Student: The target is bacterial thioredoxin: MAVIEVTDKTFEQEMKEGLVLVDFWAPWCGPCRMQGPILDDLAGELEGSLTVAKLNVDENPEVAGRFGIMSIPTMMVFKDGEAVKTMVGVHRKDQLTDILNPYL

The starting minibinder is: GFSPEQQEVLETDLFKLRSYLIRAVVLHKKDREKVKKMVEQQYEQDFKNALEDASEEEKKLYKRIHKVLEKKLDEMLDEVLKEFQ

Folding the sequences together gives this model.
Amino acid sequence: MAVIEVTDKTFEQEMKEGLVLVDFWAPWCGPCRMQGPILDDLAGELEGSLTVAKLNVDENPEVAGRFGIMSIPTMMVFKDGEAVKTMVGVHRKDQLTDILNPYL
Amino acid sequence: GFSPEQQEVLETDLFKLRSYLIRAVVLHKKDREKVKKMVEQQYEQDFKNALEDASEEEKKLYKRIHKVLEKKLDEMLDEVLKEFQ
């Protein structure tokens, strides 16, 4: 699948290797619905170079709490297990591509 | 009271406040003072941001909702702290 779901239990494993963009979201979040299709498109375009993951913060509060995620949508970029960028709010595909480019 | 559409906005904001409280409790290890401070700062910032682009009608609604959230904060925080004992 182009976009994977991650949880408090799977987060560490899924972030260990490669470039991963994590979307922190919740069902009540209107702007998160705007971000989803953009991420689906990006995941398809960068398949093989980028993993896109989604984490529901209401179902998985431990990861979100540990990173101090309050406002959503918030996205984080991990490179080989290390957080390298945090992006708060809805981002367009071109903005995300520009942010990701140094790590591709 | 609130119209059905306005009630839906209020309910969404209550879910949001609860979500903030839960994550802040995880972050601050159930320290009530730190949790309350962090959540208050966040929802006040959200309120300020929401007002910047709001119509006059929306501003009236958001201010009414903000007062409800202020009144419910301590009760909701106590509820969340009980769940995470």

Tutor: All structures and binding outcomes here are computed predictions, not measurements.

Student: Which way does the binder swap Q42R shift affinity?

Tutor: Sharply downward, the prediction says. Q42, on the binder's second helix, rests against target M70, and with arginine no reliable binding arrangement emerges. A charge probably suits that greasy methionine poorly.

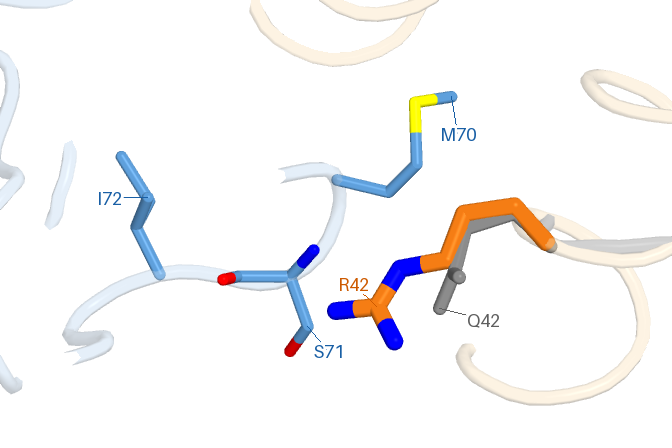
Q42R overlaid on the earlier pose, with the old side chain gray, the new one orange, and target M70, S71 and I72 blue. Only one of the repeated predictions is pictured each time, with dashes for its possible hydrogen bonds; the description keeps to bonds found in a majority of the models.

Student: After Y20D, does binding go down?

Tutor: Yes, predicted binding falls steeply. Y20, on the binder's first helix, also lies against target M70, and the aspartate variant has no convincing pose. A small acid likely cannot replace the ring's nonpolar surface.

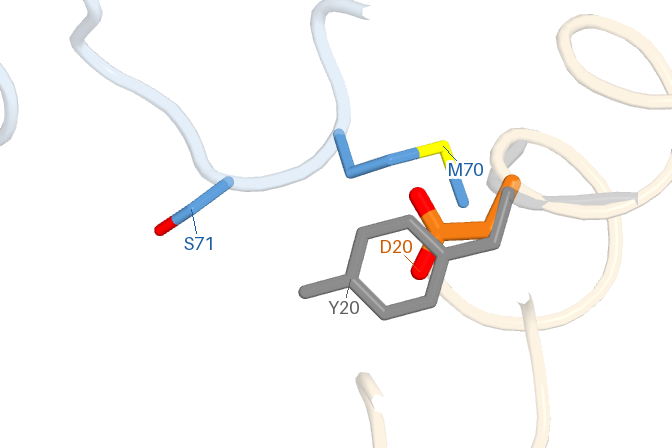
Y20D overlaid on the earlier pose, beside target M70 and S71.

Student: Characterise the outcome of T12Y/V39M.

Tutor: Severely impaired binding is predicted. Binder T12 touches target W28, while binder V39 only grazes target M70. Larger side chains may crowd these spots, but the complex becomes uncertain, and neither swap can be blamed alone.

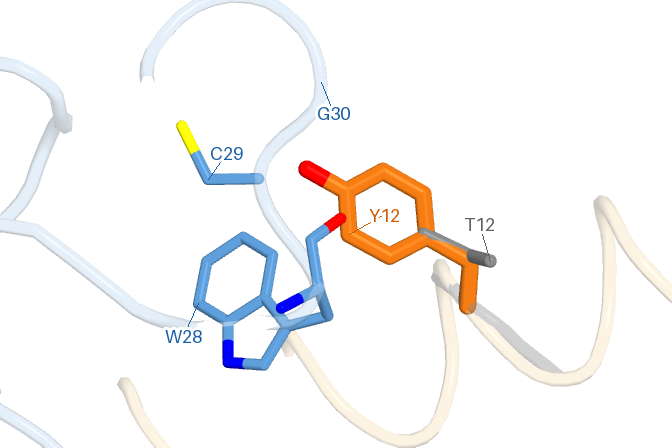
T12Y overlaid on the earlier pose, near target W28, C29 and G30.

Student: Where does F15K move affinity?

Tutor: Upward, by a large predicted margin. Both phenylalanine and lysine lean from the first helix onto target W28, so the contacts alone don't explain it. Perhaps a flexible chain fits against the tryptophan better than a rigid ring. F15K enters the parent sequence, on which the next round builds.

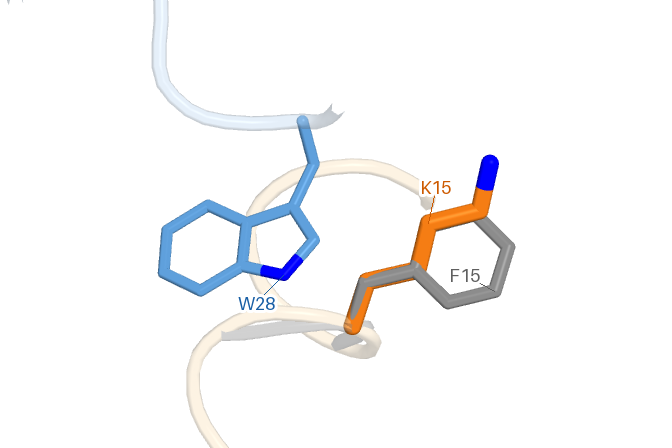
F15K beside target W28.

Student: Does S19I lower binding?

Tutor: Yes, a large drop is expected. Binder S19 touches target W28 and hydrogen-bonds to target D58, whereas the variant cannot be placed reliably. Isoleucine adds bulk and removes the hydroxyl, and either could matter.

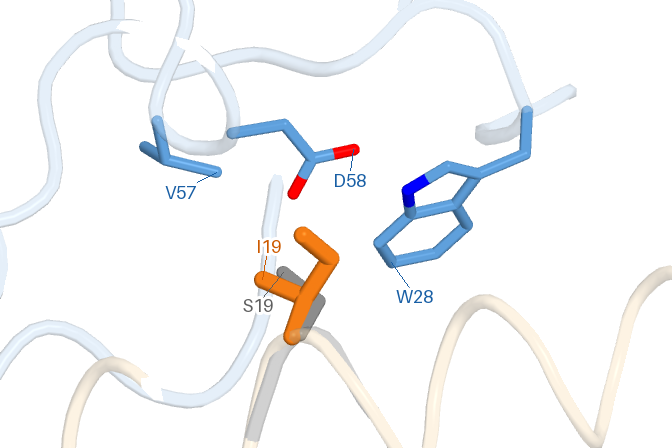
S19I overlaid on the earlier pose, with target W28, V57 and D58.

Student: How would you describe the result of Q42L?

Tutor: Improved binding, as modelled. Leucine keeps glutamine's contact with target M70, and binder L27 now meets that methionine too. Given arginine's result, a nonpolar side chain seems to suit this patch. Q42L is carried forward.

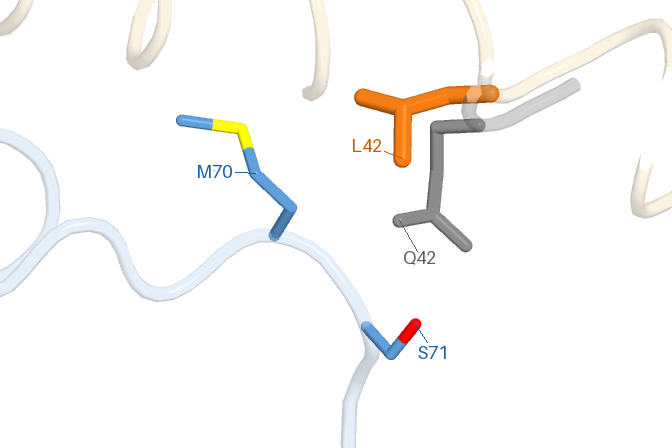
Q42L beside target M70 and S71.

Student: Predict the direction for K15M.

Tutor: Neither direction; predicted affinity is about the same. Methionine lies against target W28 as lysine does, suggesting that a long, flexible chain matters more here than a positive charge. The parent sequence keeps K15.

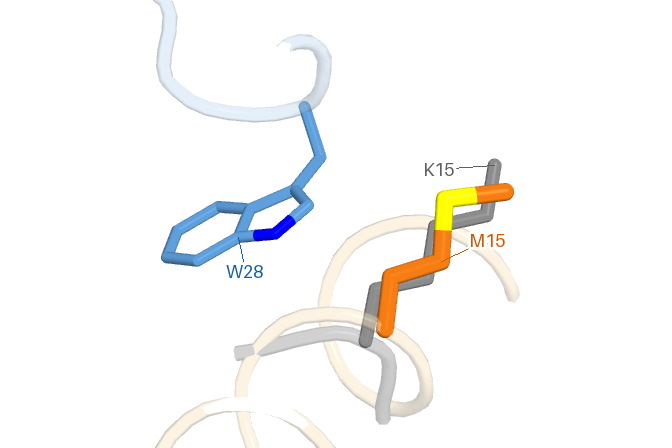
K15M beside target W28.

Student: Is binding weaker after Q7R/D13N?

Tutor: No, it is expected to stay level. Neither of these first-helix positions holds a lasting contact with the target, before or after, which may be why their charges can change. The pair is not kept.

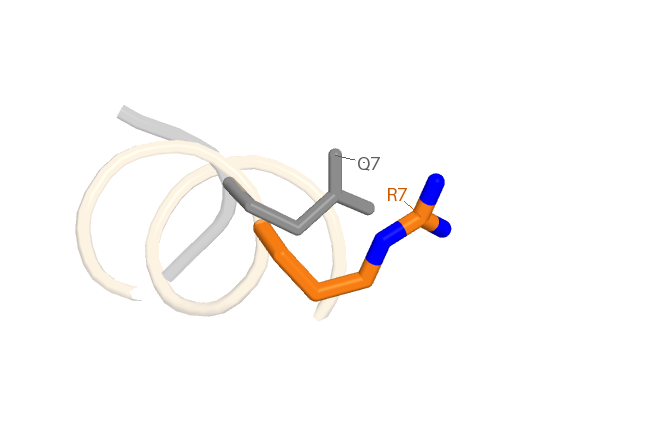
Q7R, with no target residue close enough to draw.

Student: What is the outcome of V26L?

Tutor: Impaired binding, by prediction. On the first helix, binder V26 nestles against P61, E62 and G65 of a target helix. Leucine keeps the first two but loses G65, so the shorter valine probably fits this surface more closely. V26 stays.

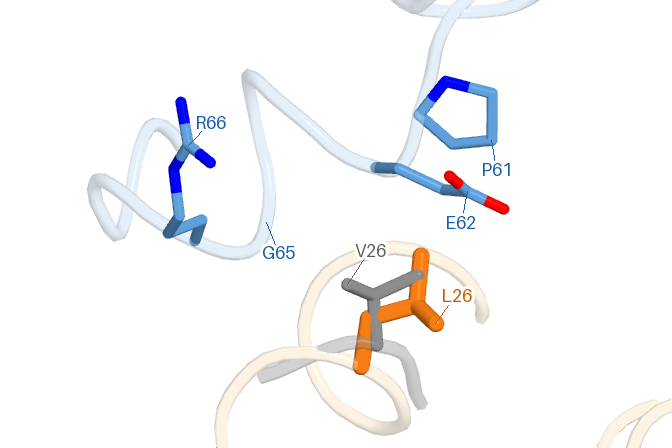
V26L with target P61, E62, G65 and R66.

Student: Which way does A24V/L27E take affinity?

Tutor: Far downward, as computed. Binder A24 only brushes target M70, and valine makes fuller contact. However, binder L27 lies against target G68 and M70, while glutamate meets G65 instead. Binder V26 also loses target G65, and binder M38 loses target M70. Adding a charge may disrupt the nonpolar cluster, though this round cannot separate the swaps.

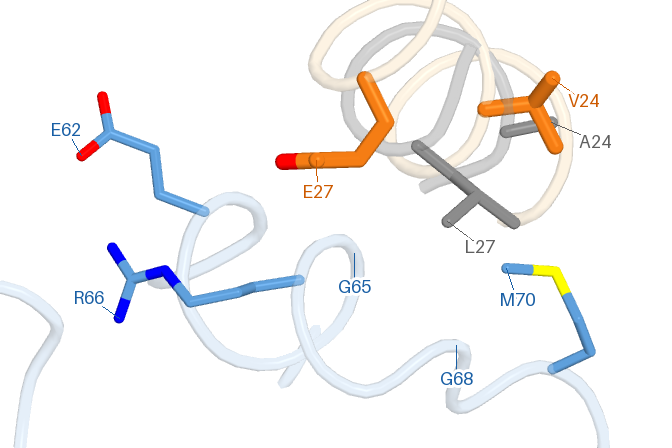
A24V/L27E with target E62, G65, R66, G68 and M70.

Student: Does binding fall with S19F?

Tutor: Yes, heavily in the prediction, and no dependable pose remains. Like isoleucine, phenylalanine cannot supply serine's hydrogen bond to target D58. Both results suggest that this spot beside target W28 needs something small and polar.

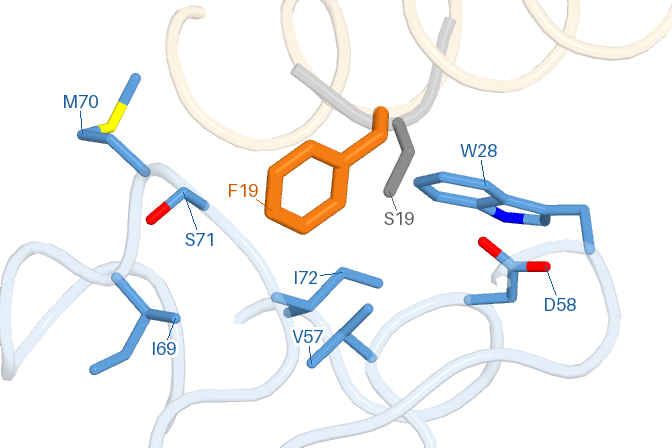
S19F overlaid on the earlier pose, with target W28, V57, D58, I69, M70, S71 and I72.

Student: Characterise binding after K16V.

Tutor: Greatly impaired, as modelled. Valine still touches target W28 from the first helix, as lysine does, but neighbouring binder K15 loses its contact with that ring. A short, branched residue, also less comfortable in a helix, may alter how this stretch meets the tryptophan.

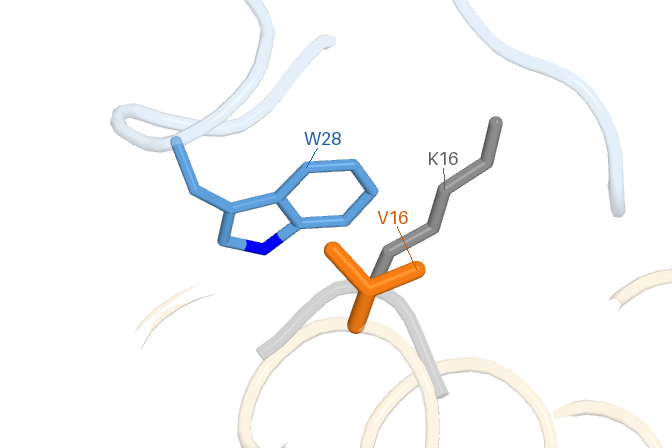
K16V beside target W28.

Student: In which direction does R23A shift affinity?

Tutor: Downward, with a large predicted loss. From the first helix, binder R23 lies against target V57, A64 and M70 and hydrogen-bonds to the target backbone at I69 and M70. Alanine's side chain cannot make those bonds, and the binder sits differently, with A23 against target P31, M34 and V90. The arginine appears to anchor the pose.

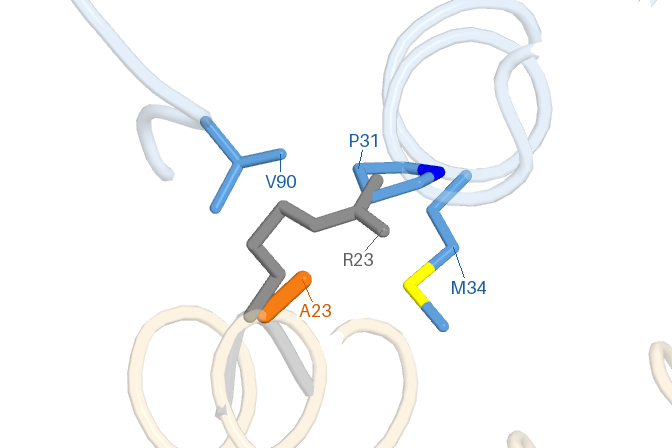
R23A with the old binder overlaid on the new pose, near target P31, M34 and V90.

Student: After K29N/Y43M, does binding go down?

Tutor: No, it is predicted to rise. Neither binder position 29, in a loop, nor 43, on the second helix, touches the target consistently before or after, although binder R23 gains contact with target G65. The effect may be indirect and cannot be assigned to either swap. Both join the parent sequence.

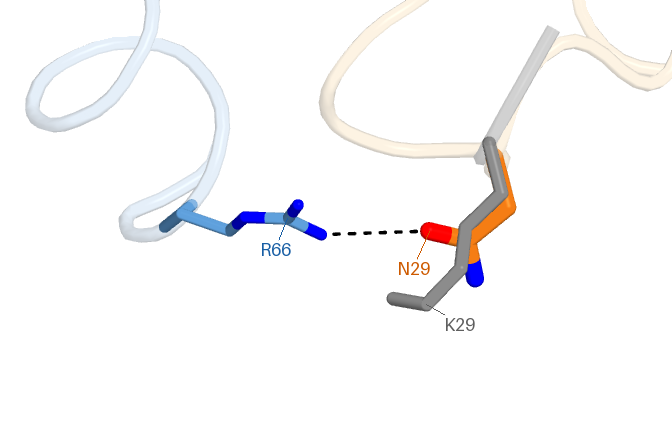
K29N near target R66.

Student: How does R23Q fare?

Tutor: Much poorer binding is expected, with no trustworthy pose. Glutamine can form hydrogen bonds, but it is shorter than arginine and uncharged. It probably cannot both span the target surface around V57, P61, A64 and G65 and grip the backbone at I69 and M70.

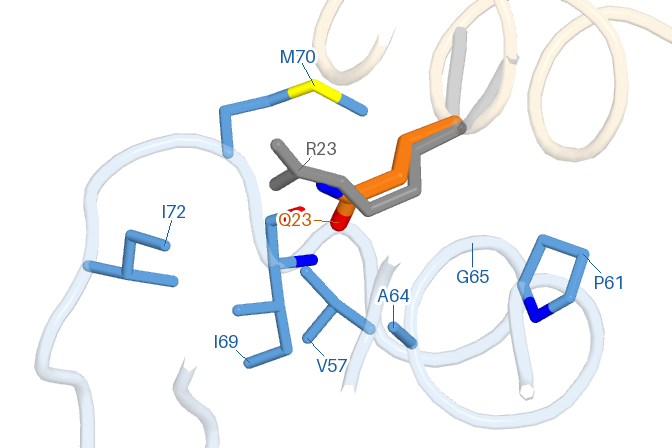
R23Q overlaid on the earlier pose, with target V57, P61, A64, G65, I69, M70 and I72.

Student: Which way does affinity move with E5K?

Tutor: Neither way; computed affinity holds roughly steady. This position, early in the first helix, has no stable target contact with either residue. Binder Y20 loses target M70 and binder R23 loses target G65, so a lost contact does not always change the outcome. The swap is left out.

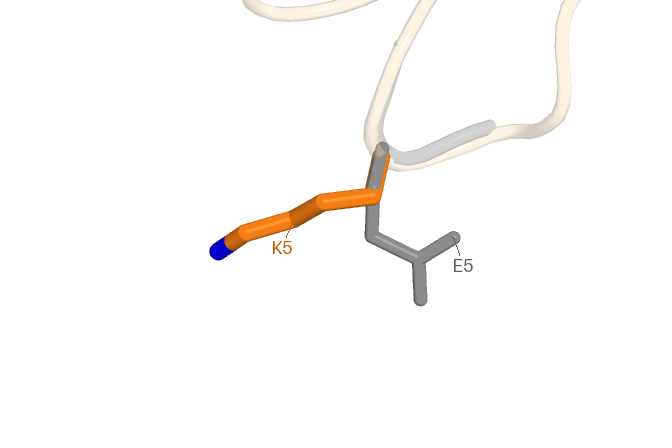
E5K, with no target residue close enough to draw.

Student: Does R23T/L42F reduce binding?

Tutor: Yes, greatly, according to the prediction. Binder R23 and L42 both contact target M70, but the variant docks differently, with T23 against target P31, M34 and V90, and F42 against target R33 and M34. The other swaps at position 23 suggest that losing arginine could be enough, leaving phenylalanine's own effect unknown.

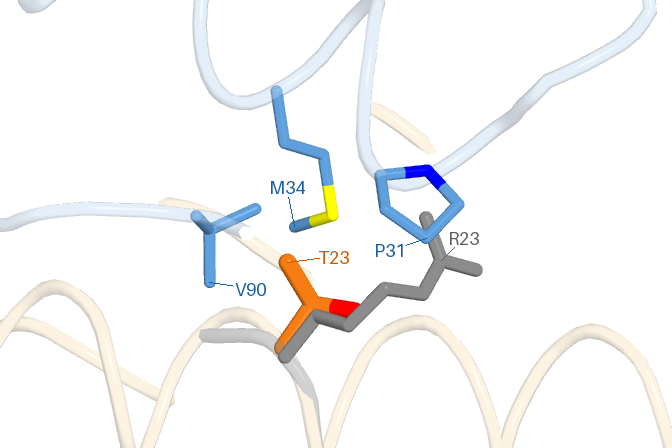
R23T with the old binder overlaid on the new pose, near target P31, M34 and V90.

Student: Which design ranks best overall?

Tutor: The one carrying F15K/K29N/Q42L/Y43M, with a confidently modelled interface and far better predicted binding than the start: GFSPEQQEVLETDLKKLRSYLIRAVVLHNKDREKVKKMVEQLMEQDFKNALEDASEEEKKLYKRIHKVLEKKLDEMLDEVLKEFQ

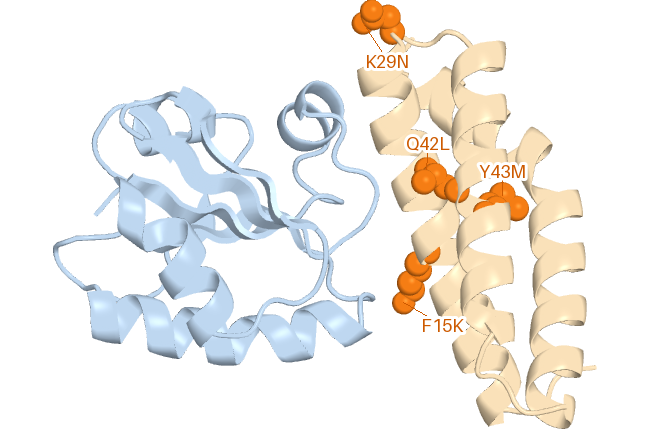
The final complex, with the target pale blue, the binder pale orange, and side chains that differ from the start as orange spheres.

Student: What does this target want from a binder?

Tutor: The predictions favor arginine at binder position 23, bonding to the target backbone at I69 and M70, and a small, polar serine at 19, bonding to target D58. Against target W28, they favor long, flexible side chains: lysine or methionine at binder position 15, and lysine at 16. Target M70 is best surrounded by the largely nonpolar binder residues Y20, L27, M38 and L42, while binder I22 and a compact V26 cover the target helix around P61. Binder N29 and M43 are favored as a pair, without steady contacts of their own.

The predictions argue against replacing binder R23, adding bulk at 19 or 26, placing phenylalanine at 15 or valine at 16, and bringing new charges into the cluster around target M70.